# Reshaping a minibinder against an SRPBCC domain-containing protein

The target is an SRPBCC domain-containing protein, shown here as a sequence that may cover just one domain. Its binding site brings together a helical stretch, several strands and the neighbouring loops.

Target sequence: MTVISTTPDREKLEMTVVAEFDASVDQVWQVWEDPRKLEKWWGPPTWPATFTTFEFTEGGKAEYHMTGPEGEKAPGYWRFEAIEENRRIRLLDGFATEDGSPNDQMPNMVMEMTLDEAGGKTKMTTVTKFNSLEELEQLLEMGMDEGMTLAMGQIDDLL

The starting binder has 64 residues: MRRFDSLLELIRAIRREVEEAAEEYGGVEPSERFAFQWFVVQRVMSLPDPTEDDVERLVRELLR

Structure prediction before any mutation:
Amino acid sequence: MTVISTTPDREKLEMTVVAEFDASVDQVWQVWEDPRKLEKWWGPPTWPATFTTFEFTEGGKAEYHMTGPEGEKAPGYWRFEAIEENRRIRLLDGFATEDGSPNDQMPNMVMEMTLDEAGGKTKMTTVTKFNSLEELEQLLEMGMDEGMTLAMGQIDDLL
Amino acid sequence: MRRFDSLLELIRAIRREVEEAAEEYGGVEPSERFAFQWFVVQRVMSLPDPTEDDVERLVRELLR
């Protein structure tokens, strides 16, 4: 099992996913920096992600959608806030309207991924910070914890 | 029919309808739940005054 834990914390308004890979930091980094690899794990197999914009630099944006079996579209966006190569990404994560712009009626959150090398393995820690308890509850009720756990569990197949 | 007081109420209504429909049509796999929920929320929010009947109809149509 690649994902070690998925832990919401209602007092800190955070959710932490910890995963460990029998791979180098560089290999794990590439599944985030290469949108063709990112597409293979960010969404579930039946709702694959497509990244239509991917500006991997501080201040850059990503636009994507997940596509369901009948062509259903669930669009989202990222805004990169910090990128420290092979070590850390912080991004604004949100829901988009059909034209790719931020959907102001839906919550957004800040996700921070870090990589640490130990003993020939790579530990990936992803902390998502929510804006309020209400928004945390909304996203957990939508299944965000299950979705992130599944998504990160798919990374091992790319390494 | 009653409109939703919050986004959380809408999300919970969708989950209830999926659970109820699962005995007839099959449910939503855990792996798909987030994307399915987002799609349904998006469609319901585009309606001018959505009700629980709208959620029931949409969910059952998608799961059929």
């Amino acid at each position: 099992m690649t994902v070690i834990s998925t832990t919401p914390d209602r007092e800190k308004l955070e959710m932490t996913v910890v995963a460990e890979f029998d791979a180098s930091v560089d290999q794990v980094w590439q599944v985030w920096e290469d949108p063709r690899k990112l597409e293979k794990w960010w969404g579930p197999p039946t709702w694959p992600a497509t990244f239509t914009t991917f500006e991997f630099t501080e201040g850059g944006k990503a636009e994507y959608h997940m596509t369901g079996p009948e062509g259903e579209k669930a669009p989202g966006y990222w805004r990169f806030e910090a990128i420290e190569e092979n070590r850390r990404i912080r991004l604004l994560d949100g829901f988009a309207t059909e034209d790719g712009s931020p959907n102001d009626q839906m919550p957004n959150m800040v996700m921070e991924m870090t990589l640490d090398e130990a003993g020939g393995k790579t530990k990936m820690t992803t902390v998502t910070k929510f804006n309020s308890l209400e928004e945390l509850e909304q996203l957990l009720e939508m299944g965000m914890d299950e979705g992130m756990t599944l998504a990160m569990g798919q990374i091992d197949d790319l390494l | 029919m009653r409109r939703f007081d919050s986004l959380l109420e809408l999300i919970r209504a969708i989950r209830r309808e999926v659970e109820e429909a699962a005995e007839e049509y099959g449910g939503v796999e855990p792996s798909e739940r987030f994307a399915f929920q987002w799609f349904v929320v998006q469609r319901v929010m585009s309606l001018p005054d959505p009700t629980e009947d709208d959620v029931e109809r949409l969910v059952r149509e998608l799961l059929r």

All the structures and binding effects described here are computed, and none has been measured. Each design changes the template, meaning the best binder so far.

## Helix 1 and the charged contacts

Design 1 combines p.Leu8Trp and p.Ile11Trp, and is predicted to be a far worse binder than the template. On helix 1, Leu8 and Ile11 both lie against target Gln138 and Glu141. The tryptophans reach elsewhere, Trp8 toward target Pro107 and Glu134, and Trp11 toward Phe95 and Met106, while binder Arg12 loses its salt bridge to target Glu141. Together, the large rings probably disturb how the helix sits.

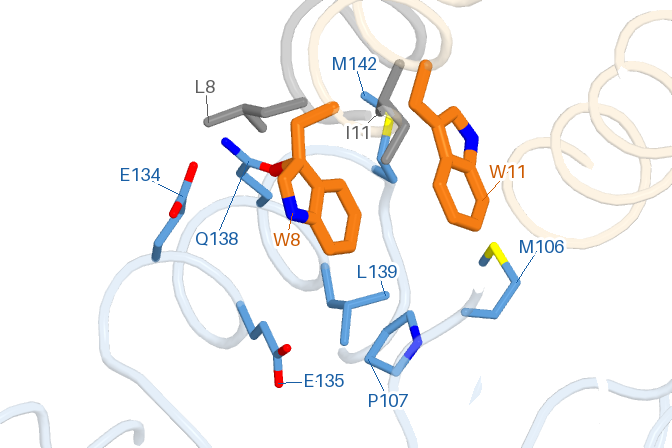
Changes p.Leu8Trp and p.Ile11Trp near target Met106, Gln138 and Met142, with old side chains gray, new ones orange and target residues blue. Dashes in these pictures mark polar contacts in a single prediction; a bond that most other predictions lack is treated as absent in the text.

Once p.Arg33Phe, p.Phe39Gln and p.Gln42His are made in helix 2, design 2 is expected to grip the target more loosely than the template. Phe33 gives up arginine's salt bridge to target Glu146 and finds no lasting partner. Gln39 hydrogen-bonds to target Glu72 but leaves Trp47, while His42 keeps the bond to the backbone of target Lys73. The whole binder shifts, so lost aromatic packing is only one possible cause.

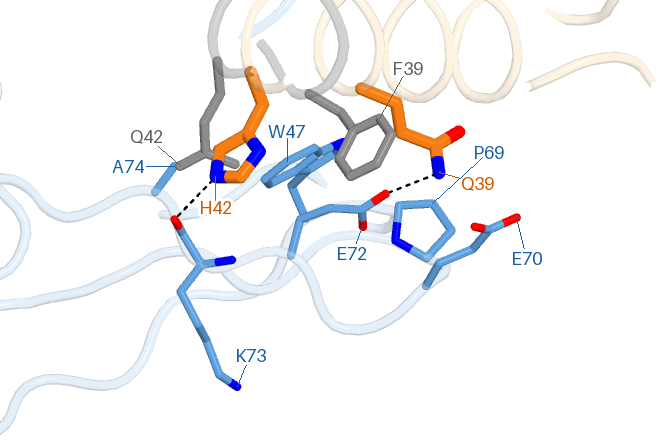
Changes p.Phe39Gln and p.Gln42His near target Trp47, Glu72 and Lys73, with the old binder overlaid on the new pose.

After p.Arg12Lys and p.Arg33Leu, design 3 is predicted to hold the target more tightly than the template. The arginines' salt bridges to target Glu141 and Glu146 disappear. Lys12 still rests against Glu141, Leu33 meets target Met142, and binder Phe34 gains a backbone-to-backbone hydrogen bond with that methionine. Nonpolar packing may be worth more here than charge pairing, though neither change is tested alone. This becomes the template.

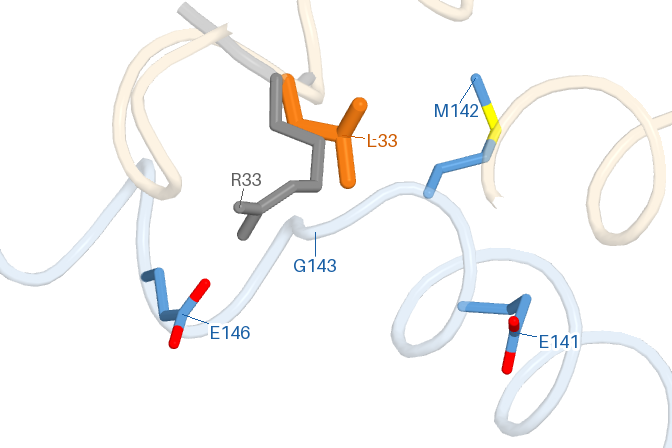
Change p.Arg33Leu beside target Glu141, Met142 and Glu146.

## Along helix 2

Design 4 makes p.Ser31Gly, and predicted binding improves. Ser31, early in helix 2, sits against target Leu150, whereas glycine only grazes Pro44, Glu146, Gly147 and Leu150. Removing the side chain may let the helix settle more comfortably, although no firm new contact explains the gain. Gly31 is carried forward.

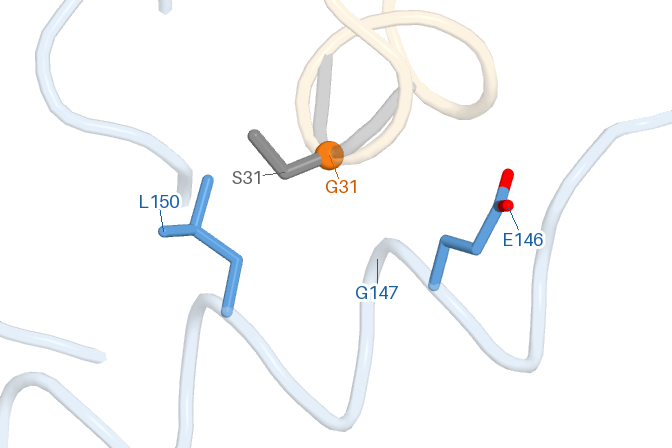
Change p.Ser31Gly near target Glu146, Gly147 and Leu150.

Design 5, with p.Glu32Asp, p.Gln37Ser and p.Trp38Val, is modelled as a worse binder than the template. Asp32 keeps the hydrogen bond to target Thr46, and Ser37 still meets target Met142. Val38 retains target Ala74 and Phe95 and adds Met142, but loses tryptophan's contacts with Pro75, Asn103 and Met106, including a hydrogen bond to the Pro75 backbone. That shorter reach may be costly in this combination.

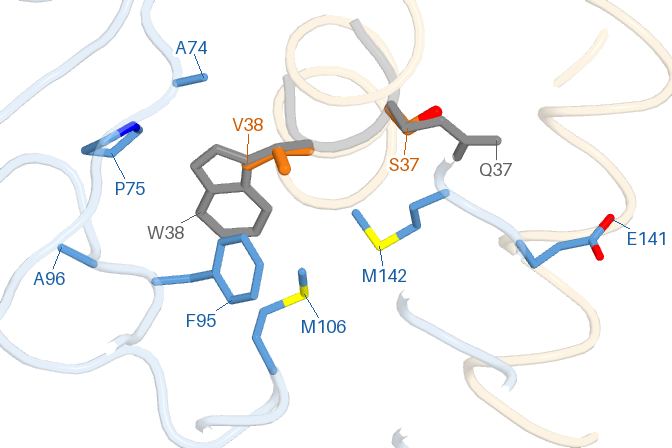
Changes p.Trp38Val and p.Gln37Ser among target Ala74, Pro75, Phe95 and Met142.

With p.Gln37Ser alone, design 6 is expected to grip about as tightly as the template, which stays in place. Either polar side chain lies against target Met142, so glutamine's extra length seems dispensable. This suggests that design 5's loss involves its other changes.

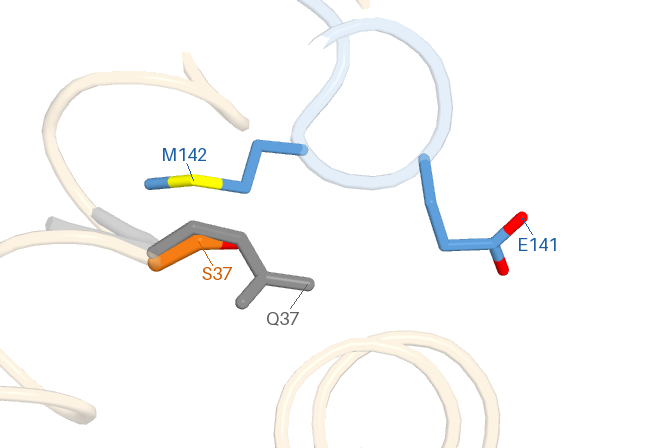
Change p.Gln37Ser next to target Glu141 and Met142.

After p.Ile11Leu and p.Ala35Trp, design 7 is predicted to hold on more loosely than the template. Leu11 trades target Glu141 for Leu139. Ala35 had rested on target Trp47, while its replacement reaches Trp42, Pro44, Met66 and Met148 and hydrogen-bonds to the backbone of Gly147. The binder shifts, and its Leu7 leaves target Met106 and Gln138. Making room for the ring may cost more than the new contacts return.

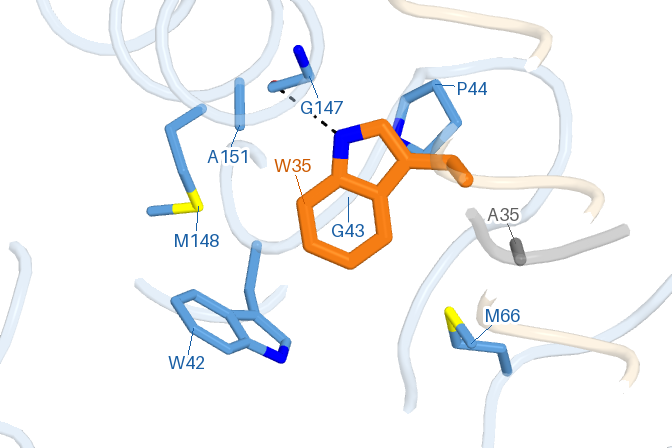
Change p.Ala35Trp among target Trp42, Pro44, Met66 and Gly147.

Design 8 introduces p.Phe39Tyr, and computed binding is essentially unchanged. Both rings lie against target Trp47 and Glu72, and tyrosine also reaches Lys73. The shared aromatic ring probably does the work, with little help from the hydroxyl. The template stays as it is.

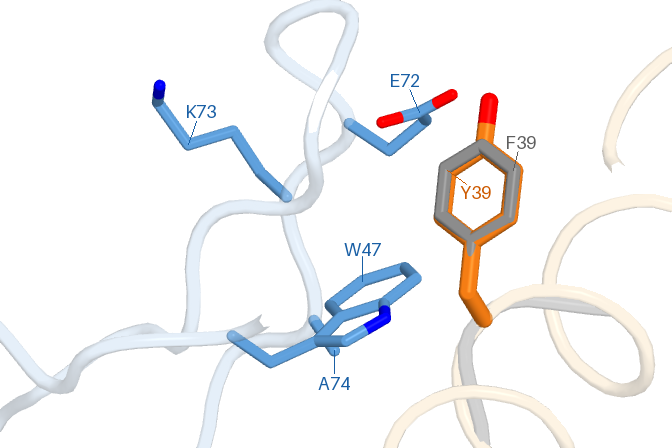
Change p.Phe39Tyr beside target Trp47, Glu72 and Lys73.

Design 9, carrying p.Ser46Ala, is predicted to be about as good a binder as the template. Neither residue makes a lasting target contact from this late position in helix 2, which likely explains the indifference. The change is not kept.

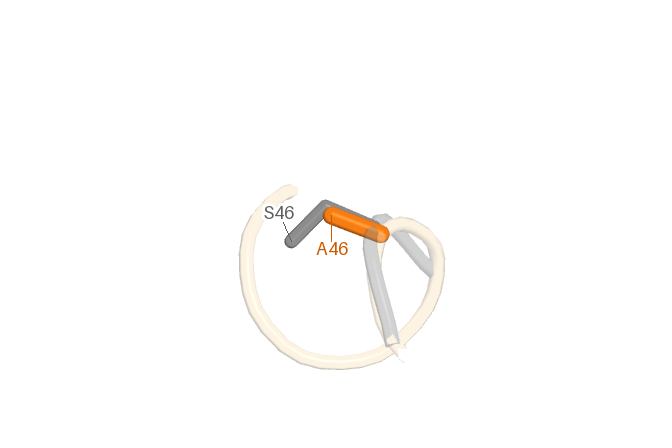
Change p.Ser46Ala, with no target residue near enough to draw.

## Facing the target's strands and loops

Once p.Gln37Leu, p.Trp38Leu and p.Met45Ser are made, design 10 is expected to grip far more loosely than the template. Leu37 keeps contact with target Met142, but Leu38 loses target Pro75, Asn103 and Met106, and Ser45 only brushes target Gln105, where methionine had rested. Binder Arg15 also loses its salt bridge to target Glu141. Shrinking positions 38 and 45 together may strip too much packing from this face.

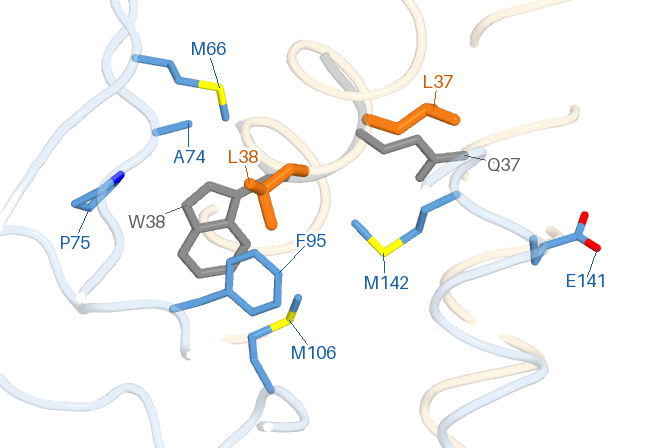
Changes p.Trp38Leu and p.Gln37Leu near target Pro75, Phe95, Met106 and Met142.

After p.Pro30His and p.Gln42Thr, design 11 has a weaker predicted hold than the template. His30 keeps proline's contact with target Glu146 and adds a hydrogen bond. Thr42 loses glutamine's contact with target Pro75 and scarcely reaches Asn103, while binder Trp38 moves from target Asn103 and Met106 toward Tyr64 and Met66. Short, branched threonine may suit this helical position poorly, but its effect cannot be separated from histidine's.

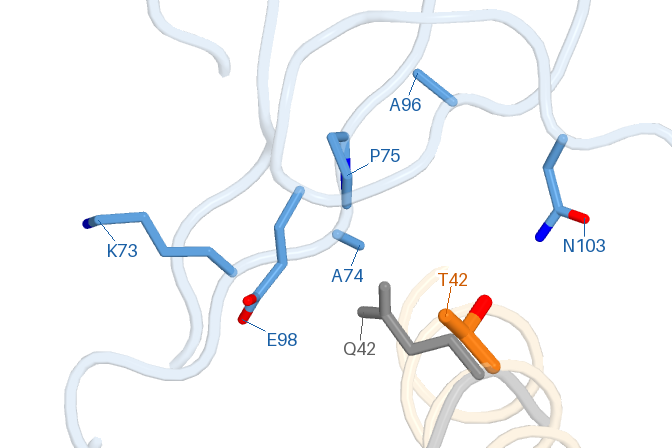
Change p.Gln42Thr near target Lys73, Pro75 and Asn103.

Design 12 combines p.Ile11Ala, p.Phe39Tyr and p.Met45Leu, and predicted binding improves. Ala11 keeps target Glu141 but releases Gln138 and Met142. Tyr39 stays against target Trp47 and Glu72, and Leu45 reaches target Met106 as well as Gln105. Binder Trp38 gains target Tyr64 while losing Asn103, Met106 and its hydrogen bond to Pro75. The benefit may come from this redistributed packing, with no single change clearly responsible. All three enter the template.

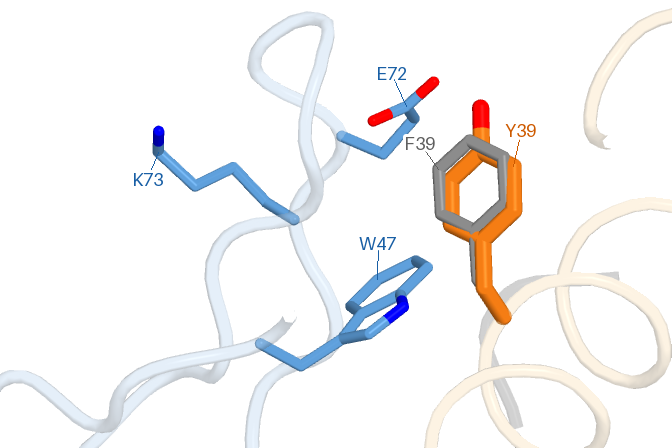
Change p.Phe39Tyr against target Trp47, Glu72 and Lys73.

Design 13, with p.Ala35Pro, is modelled as a worse binder than the template. Proline keeps alanine's contacts with target Pro44 and Trp47 and adds Met66. Binder Trp38 regains its bond to target Pro75, but binder Leu45 loses target Met106. Proline constrains the backbone and lacks an amide hydrogen, so it may strain the fit of this helix with its current side chains.

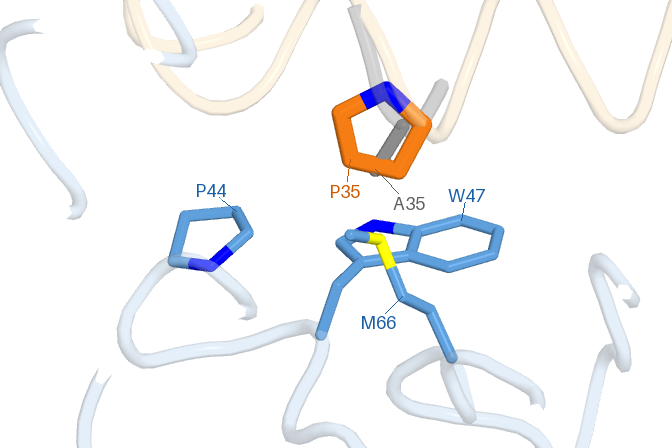
Change p.Ala35Pro beside target Pro44, Trp47 and Met66.

## Around target Met142 and Phe95

Once p.Gln37Ser is made in the current template, design 14 is expected to grip about as tightly as before. Serine again preserves contact with target Met142, and a new hydrogen bond from binder Arg15 to the backbone of target Leu140 brings no evident benefit. Gln37 stays.

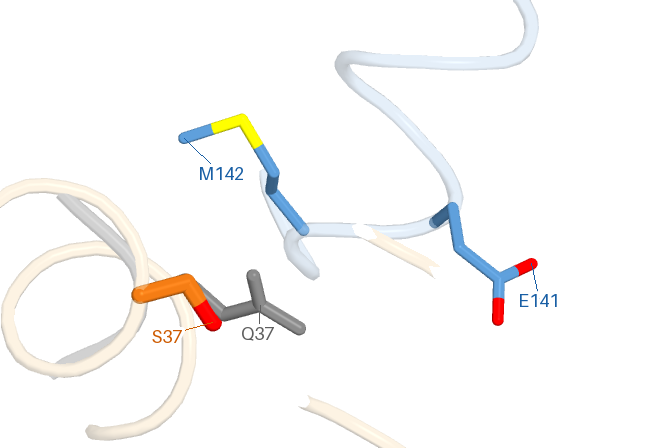
Change p.Gln37Ser alongside target Glu141 and Met142.

After p.Ala11Ile, p.Glu32Asp and p.Phe36Ile, design 15 is predicted to hold on about as tightly as the template. Ile11 recovers target Gln138 and Met142, Asp32 keeps the hydrogen bond to target Thr46 but loses Pro44, and position 36 still only skims target Trp47. Gains and losses may cancel, or each may be small. None of the changes is kept.

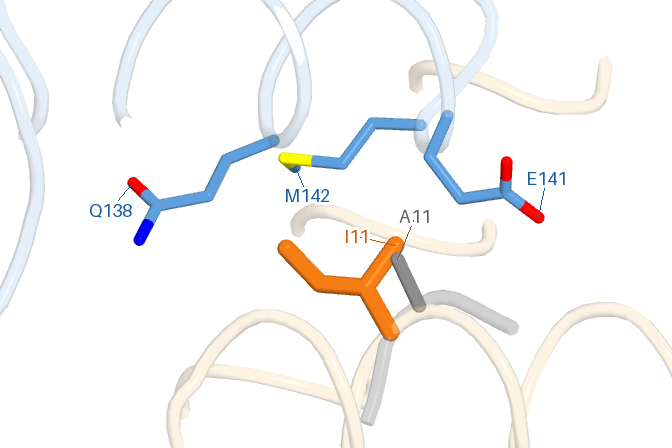
Change p.Ala11Ile near target Gln138, Glu141 and Met142.

Design 16 pairs p.Ala35Pro with p.Trp38Val, and computed binding is about the same, leaving the template in place. Pro35 again adds target Met66. Val38 keeps target Ala74 and Phe95 but gives up Tyr64, Met66, Pro75 and Gly76. The contacts do not explain why this pair fares better than proline alone. Perhaps a smaller residue one turn away helps accommodate it.

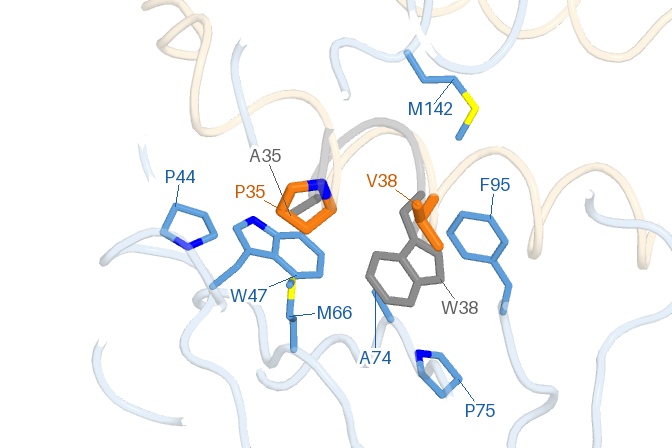
Changes p.Ala35Pro and p.Trp38Val among target Trp47, Met66, Ala74 and Phe95.

## The whole interface

The best overall is design 12, predicted to bind far better than the start, with a confidently modelled interface. It carries p.Ile11Ala, p.Arg12Lys, p.Ser31Gly, p.Arg33Leu, p.Phe39Tyr and p.Met45Leu.

Final sequence: MRRFDSLLELAKAIRREVEEAAEEYGGVEPGELFAFQWYVVQRVLSLPDPTEDDVERLVRELLR

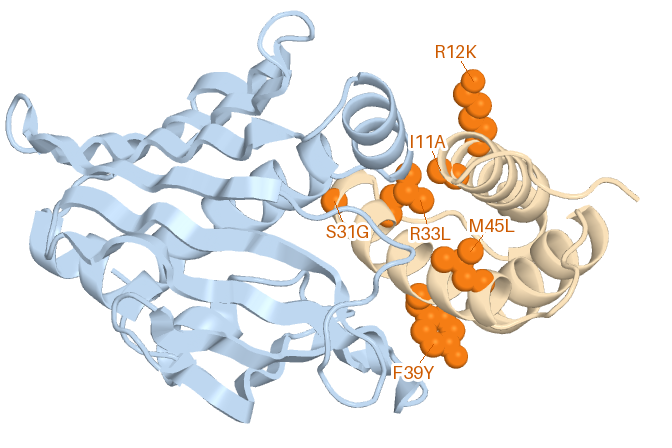
The final complex, with the target pale blue, the binder pale orange and side chains that differ from the start as orange spheres.

The predictions favor a largely nonpolar face on helix 2. Binder Leu33 and Phe34 cover target Met142, Trp38 lies against the target's strands, and Leu45 meets target Gln105 and Met106. On helix 1, Leu7, Leu8 and Arg15 engage the region around target Gln138 and Glu141, though these, like Phe34, are never varied.

They also favor glycine at binder position 31, alanine at 35, an aromatic ring at 39 and glutamine at 42. Position 11 accepts alanine or isoleucine, 37 glutamine or serine, and 46 serine or alanine. Tryptophan is the safer choice at 38, although valine is tolerated alongside Pro35. The changes to avoid are paired tryptophans at 8 and 11, proline alone at 35 and, judging from combined changes, a bulky ring at 35 or shrinking 38 and 45 together.